# Fitting a Helical Minibinder to Translation Initiation Factor 2 Subunit Beta

The surface covered by this binder had two parts: an N-terminal helix offering aromatic and aliphatic side chains, and cysteine-bearing loops near the C-terminus offering exposed backbone and acidic groups. Both belonged to the target, translation initiation factor 2 subunit beta from Methanocella.

Target sequence: MDYDSLLNRGKAELPKSVKSKARFEVPAARVRLEGKKTVIENFGDICDRLNRDPDTVAKYLLREIGTAGTRTDGRITLTGVFSSEQIDAAVHQFVDAYVMCNVCHLPDTRMVKEKRTTTLVCEACGARYPVKTIR

The starting minibinder had 80 residues and met this surface with three helices.

Starting sequence: QEEEEHYLLAQDLYRDFMKEAKPYRGTPEYRYFRDLARAEFRKFISSSRSRRVIRYFLEKLFKLKEEFARAIRRRRRRRQ

Co-folded model of the target and the binder:
């Protein structure tokens, strides 16, 4: 089968929903200020895109920014006023450390938590390595 | 570039196969085909992004997909 035929077969077989997710992109945080608090309106969508438990992502975010927060209906409300740039930076740091495989650079990973250790397991290439436990 | 786009398409097709296979975790068929696919994928990501490398990988991937589908159909018939 020639090269172009293989590519065309691949394009035809790839589901449209998977095609829209072909490149891993993290949604930008949608930030709304509510008095002296910061609401991330699309927090649930961010976590879904990362394929990560919202409690885990929230725990990291709150510690990285250095504040407290409450989750409600796919939103998270942070104590204090923070820019979308600060929030996006913290999310990208989480992605680099806990979502992207350091061997194949694909996001098809999961965190395996044990008593005192956390291992990142890549479903695409099979790599396994320790990552810092989120406390 | 054209080769970069083709490389990314090959990655997407591989990821799609692995996601389609995931519901069969715990079966010998899953483990066998997962390990074969991963071996080919690791070769692919460690090689140049040339048309020849992309062609070889796509040919292997499509063959593995067909064999996996056939193996799963045989498993389902045994359970009926």

All structures and binding effects here were computed, and confirming them would take experiments.

## Design 1

The binder with Asp12→Gly/Phe41→Arg/Glu59→Lys was predicted to be a far weaker hit than the starting design, which remained the current lead. Phe41, on binder helix 2, had nestled among target Cys104, Leu106, Ala124 and Cys125. Binder Asp12 had touched target Leu14 and Ala22, and binder Glu59 target Leu6. The variant could not be placed reliably. A charge in that nonpolar patch may have been costly, as may glycine's flexibility in helix 1.

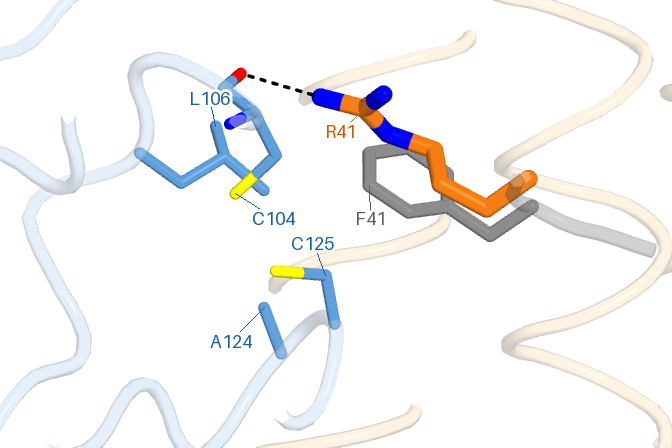
Phe41→Arg, with the old side chain gray, the new one orange, and target Cys104, Leu106, Ala124 and Cys125 blue. These views use one predicted model apiece and draw its polar contacts as dashes; some don't hold up in repeat predictions, and the text doesn't count them.

## Design 2

The Asp12→Glu/Leu13→Tyr/Glu66→Leu variant was about level with the current lead in predicted binding and was not kept. On binder helix 1, Tyr13 retained leucine's contacts with target Gly10 and Leu14 and added hydrogen bonds to the target backbone at Leu7 and Lys11. Losses may have offset this: binder Glu12 no longer touched target Leu14, and binder Leu66 gave up a salt bridge to target Arg9.

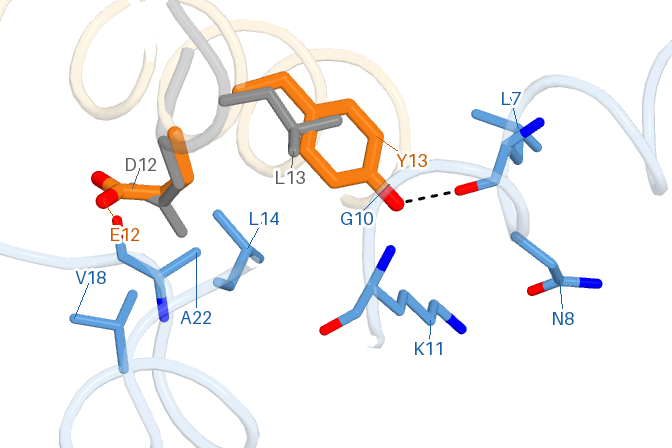
Leu13→Tyr/Asp12→Glu beside target Leu7, Gly10, Lys11, Leu14 and Ala22.

## Design 3

Relative to the current lead, Leu9→Gln/Tyr14→Phe/Lys65→Phe gave a roughly equivalent binder in the predictions, so the lead stood. Binder Gln9 lost leucine's contact with target Lys11, binder Phe14 lacked the hydroxyl for bonding to target Ala124, and binder Phe65 lost a salt bridge to target Glu13. New salt bridges from binder Glu5 and Asp12 to target Arg23 may have compensated.

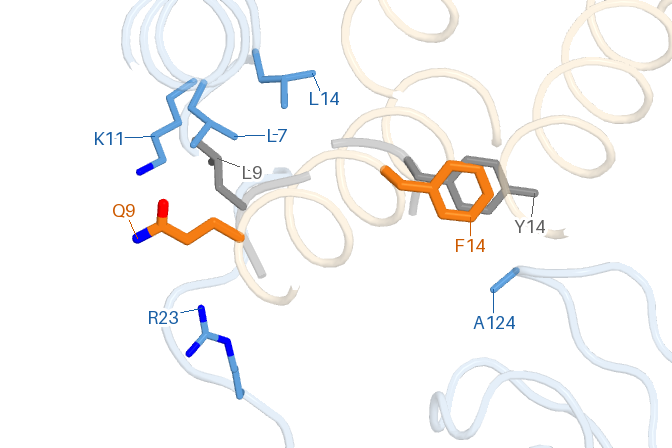
Leu9→Gln/Tyr14→Phe with target Leu7, Lys11, Arg23 and Ala124.

## Design 4

The swaps Asp12→Arg/Tyr14→Phe/Ile54→Phe brought a decline in computed binding and were dropped. Binder Arg12 gained hydrogen bonds to the target backbone at Val18 and Lys19. However, binder Phe14 again lost the bond to target Ala124, and Phe54 on binder helix 3 only grazed target Tyr3, where isoleucine had rested. The added bonds evidently did not outweigh the other changes.

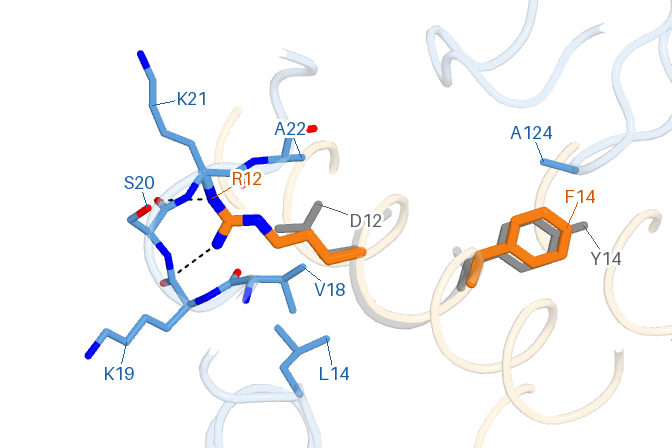
Asp12→Arg/Tyr14→Phe with target Leu14, Val18, Lys19, Ala22 and Ala124.

## Design 5

Carrying Arg15→Asn/Phe41→Trp/Phe62→Leu, the binder was predicted to underperform the current lead by a wide margin and was discarded. Binder Arg15 had formed a salt bridge with target Asp108, binder Phe41 had occupied the patch around target Leu106, and binder Phe62 had lain along target Leu6, Arg9 and Gly10. No dependable complex emerged, and the lost charge could not be separated from the altered bulk.

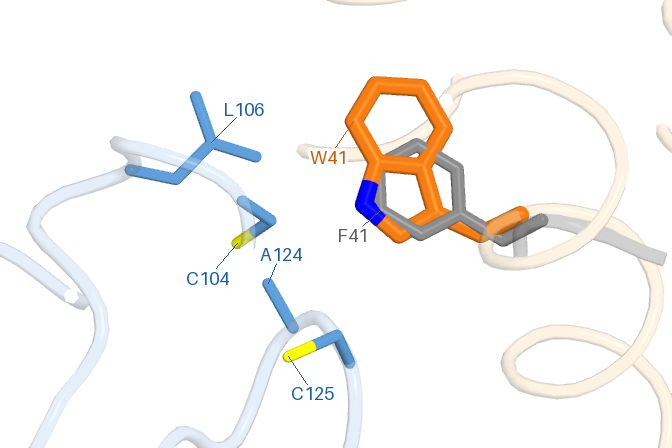
Phe41→Trp among target Cys104, Leu106, Ala124 and Cys125.

## Design 6

With Arg38→Trp/Glu66→Arg, the binder was a much weaker predicted hit, and the current lead stood. Arg38, on binder helix 2, had engaged target Glu123 through both a salt bridge and a backbone hydrogen bond. The variant's placement was uncertain. Tryptophan may have fitted that loop poorly, while binder Arg66 may have repelled target Arg9, the former partner of its glutamate.

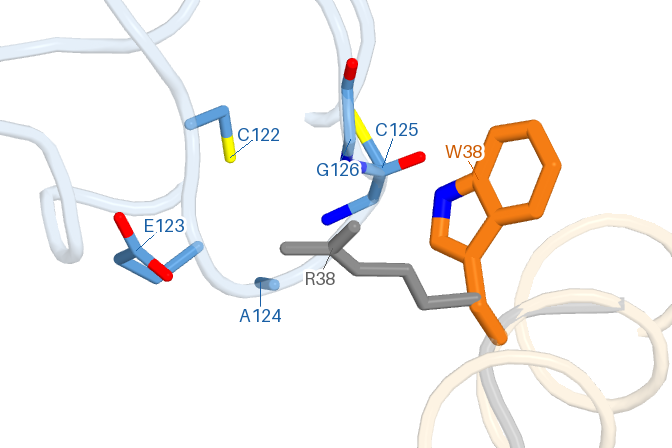
Arg38→Trp laid onto the earlier design's pose, near target Glu123, Cys125 and Gly126.

## Design 7

The Tyr14→Arg/Asp16→Glu/Arg38→Lys variant was computed to bind far more weakly than the current lead and was set aside. Binder Tyr14 and Arg38 had hydrogen-bonded to the target backbone at Ala124 and Glu123, while binder Asp16 had touched target Leu14 and Pro15. No trustworthy arrangement was found. Conserving charge at binder positions 16 and 38 was not enough in this combination.

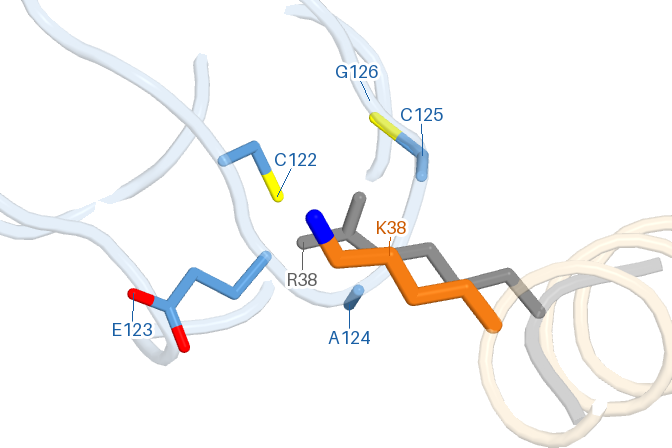
Arg38→Lys beside the target segment from Cys122 to Gly126.

## Design 8

Compared with the current lead, Leu9→Asn/Arg38→Glu/Phe41→Leu made a far poorer predicted binder, which was not kept. Its contacts could not be assigned reliably. Binder Glu38 would have faced a like charge in target Glu123, binder Leu41 offered less surface to the patch around target Cys125, and binder Asn9 replaced a nonpolar neighbour of target Lys11. Any of these could have contributed.

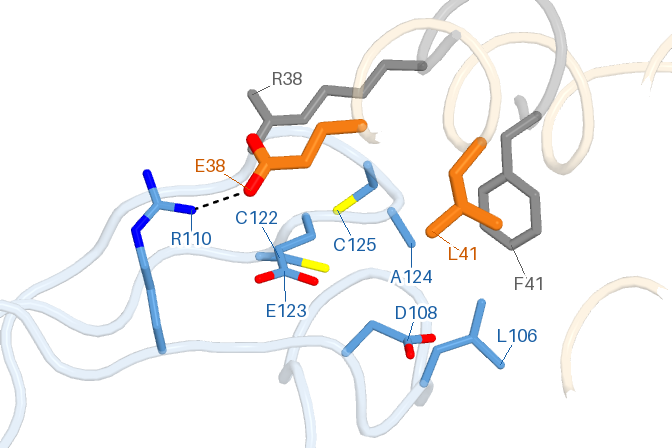
Arg38→Glu/Phe41→Leu with target Leu106, Glu123, Ala124 and Cys125.

## Design 9

The binder next received His6→Asp/Arg38→Gln. Predicted binding improved, and this design became the current lead. Binder Asp6, like histidine, hydrogen-bonded to target Tyr3 and touched target Leu7. Binder Gln38 surrendered the salt bridge to target Glu123, but its amide preserved the backbone hydrogen bond, suggesting that positive charge was dispensable there. Elsewhere, binder Asp12 gained a salt bridge to target Arg23. Neither swap could be credited alone.

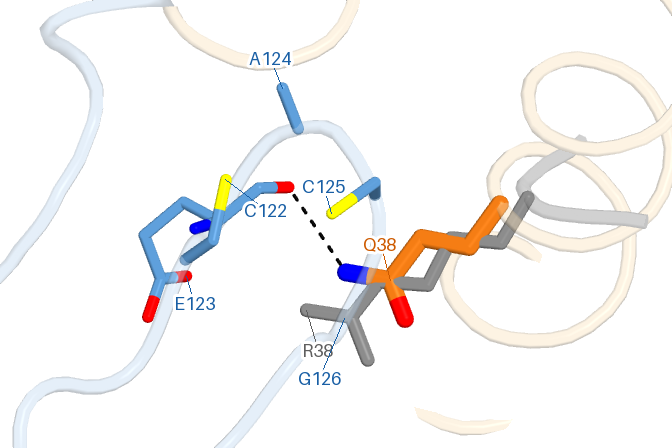
Arg38→Gln beside target Glu123, Ala124, Cys125 and Gly126.

## Design 10

The binder with Asp16→Tyr/Gln38→Leu/Leu58→Arg was modelled as a far weaker hit than the new lead and was dropped. It had no well-defined position on the target. Binder Leu38 could not supply the side-chain hydrogen bond to target Glu123, and binder Arg58 put a charge where leucine had met target Leu6. Either was a plausible cause; the effect of binder Tyr16, near target Pro15, remained unresolved.

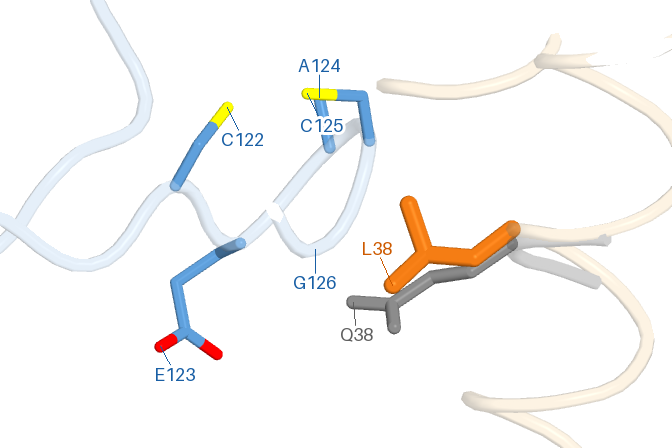
Gln38→Leu laid onto the earlier design's pose, near target Glu123 and Cys125.

## Design 11

The Lys19→His/Ile45→Phe/Arg55→Tyr variant was essentially no different from the current lead in computed binding and was not adopted. Binder Phe45 extended its reach from target Cys104 to Val103 and Cys125. Binder Tyr55 kept a backbone hydrogen bond to target Met1 and added contacts with target Asp2 and Tyr3, while binder position 19 stayed unengaged. Both rings seemed to be accommodated, without net benefit.

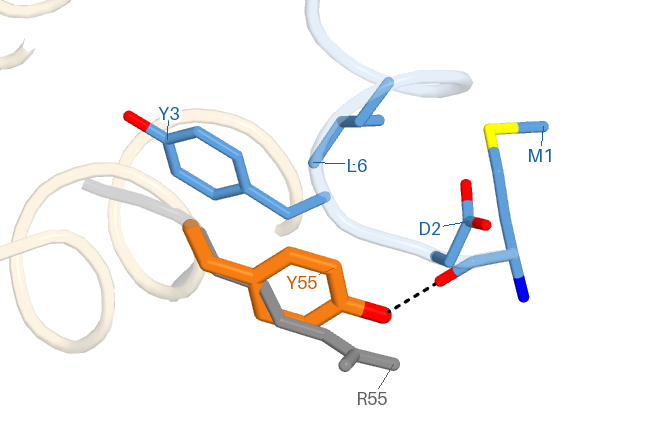
Arg55→Tyr with target Met1, Asp2, Tyr3 and Leu6.

## Design 12

Relative to the current lead, Leu8→Lys/Arg15→Lys made the binder much poorer by prediction, and the lead stood. On binder helix 1, Arg15 had lain across target Leu106 and Pro107 while pairing with target Asp108; lysine scarcely reached that aspartate. Binder Lys8 also placed a positive charge near target Arg23, which leucine had touched. Both repulsion and the loss of arginine's longer reach probably mattered.

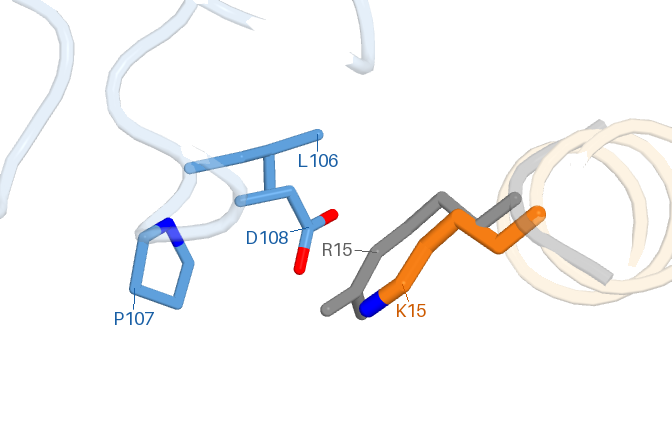
Arg15→Lys with target Leu106, Pro107 and Asp108.

## Design 13

Introducing Leu8→Glu/Arg15→Phe/Arg55→His caused a steep decline in expected binding, so the swaps were discarded. Binder Phe15 met target Leu106 and Ala124 but could not form the salt bridge to target Asp108, a likely liability. Binder Glu8 made no lasting contact with target Arg23 despite their opposite charges. Binder His55 kept the bond to target Met1 but shifted from target Leu6 to Asp2 and Tyr3.

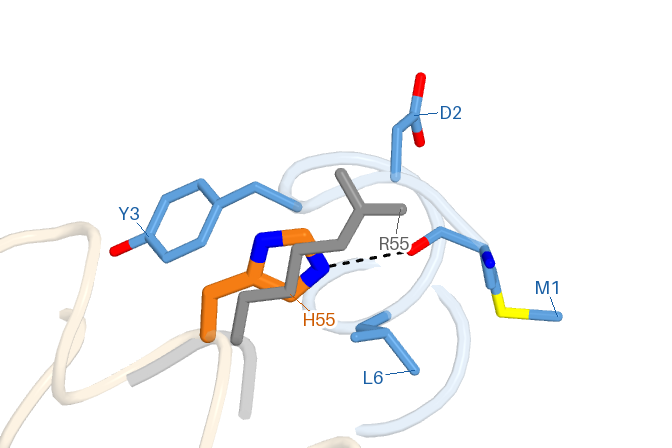
Arg55→His with target Met1, Asp2, Tyr3 and Leu6.

## Design 14

Carrying Arg25→Asn/Arg55→Pro/Glu66→Asn, the binder underperformed the current lead in modelled binding and was set aside. Salt bridges disappeared between binder loop position 25 and target Glu123, and between binder position 66 and target Arg9. Binder Pro55 touched target Tyr3 but lost the bond to target Met1. Lacking a backbone amide hydrogen, proline may also have disturbed helix 3.

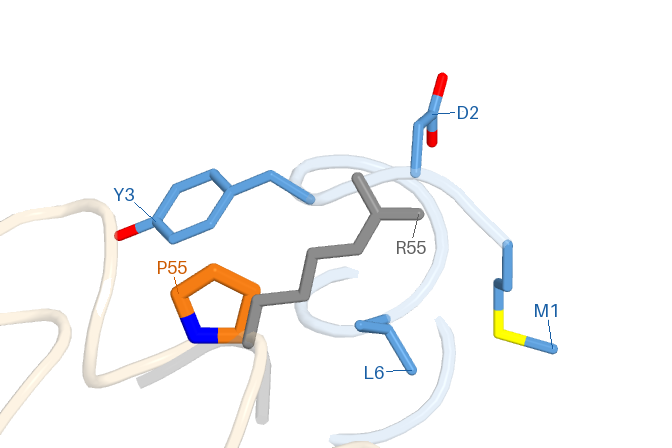
Arg55→Pro with target Met1, Asp2, Tyr3 and Leu6.

## Design 15

The binder with Arg15→Leu/Met18→Phe was a weaker predicted hit than the current lead and was not kept. Binder Leu15 still touched target Leu106 but lost target Pro107 and the Asp108 salt bridge. Binder position 18 only brushed target Glu123 before and after, making arginine's removal the likelier cause.

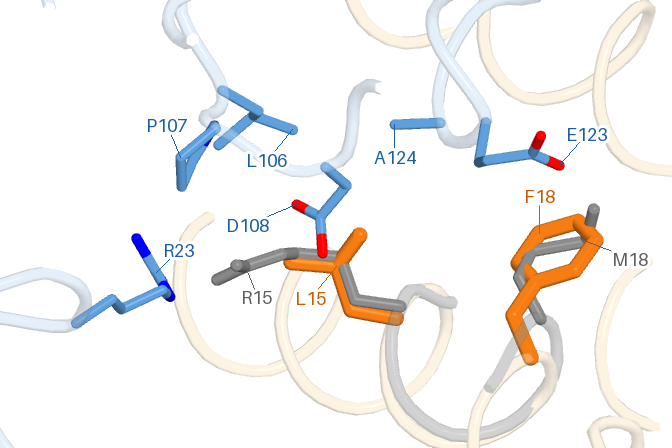
Arg15→Leu/Met18→Phe with target Leu106, Pro107, Asp108 and Glu123.

## Design 16

The Tyr14→His/Asp16→Tyr/Met18→Leu variant was predicted to bind more strongly than the current lead and replaced it. Binder His14 preserved the backbone hydrogen bond to target Ala124, and binder Leu18 remained peripheral. Binder Tyr16 covered target Leu14 and Pro15, whereas the lead's aspartate had touched only the proline. An aromatic ring plausibly suited this nonpolar spot, although its effect was never isolated and it had not rescued Design 10.

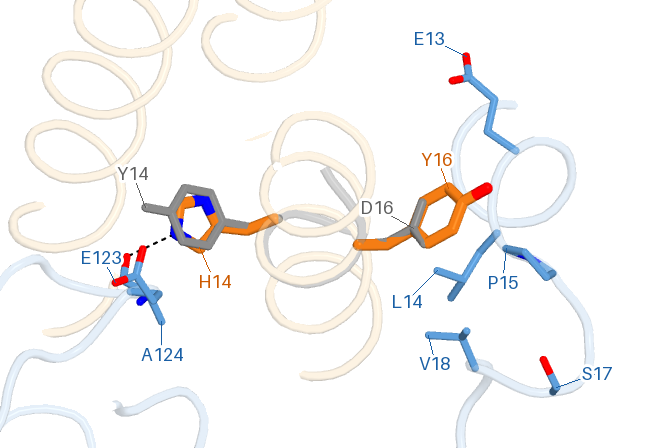
Asp16→Tyr/Tyr14→His with target Leu14, Pro15, Glu123 and Ala124.

## The final design and the target's preferences

Design 16 was the best overall, with predicted binding far better than at the start. It carried His6→Asp/Arg38→Gln from Design 9 together with Tyr14→His/Asp16→Tyr/Met18→Leu, and its interface was modelled with confidence.

Final sequence: QEEEEDYLLAQDLHRYFLKEAKPYRGTPEYRYFRDLAQAEFRKFISSSRSRRVIRYFLEKLFKLKEEFARAIRRRRRRRQ

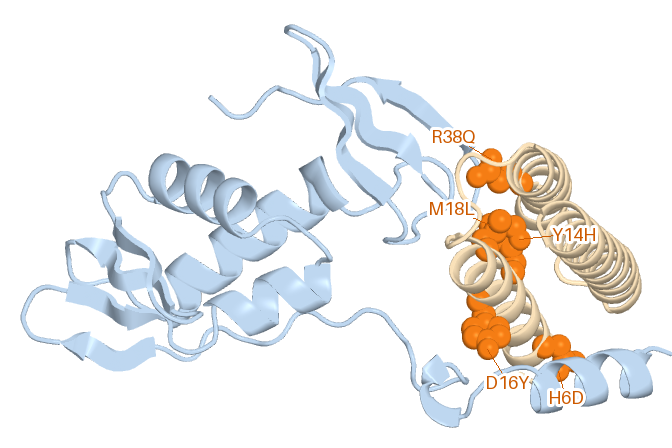
The final complex, with the target pale blue, the binder pale orange and side chains differing from the start as orange spheres.

Against the target's C-terminal loops, the predictions favored arginine at binder position 15, combining contact with target Leu106 and a salt bridge to target Asp108. They also favored side chains that hydrogen-bonded to the target backbone: histidine or tyrosine at binder position 14, and glutamine at 38, where arginine had also served. Binder Phe41 filled the adjoining nonpolar patch, flanked by Ile45.

Along the target's N-terminal helix and the loop beyond it, the favored binder presented a largely hydrophobic face of Leu9, Leu13, Tyr16, Ile54, Leu58 and Phe62. At its edges, binder Asp6 bonded to target Tyr3 and binder Glu66 paired with target Arg9.

The predictions disfavored designs that replaced binder Arg15 or Phe41, put tryptophan, lysine, glutamate or leucine at position 38, or introduced Lys8, Pro55 or Arg58. Because every design combined swaps, these preferences were inferred from combinations, and extra contacts alone did not ensure better predicted binding.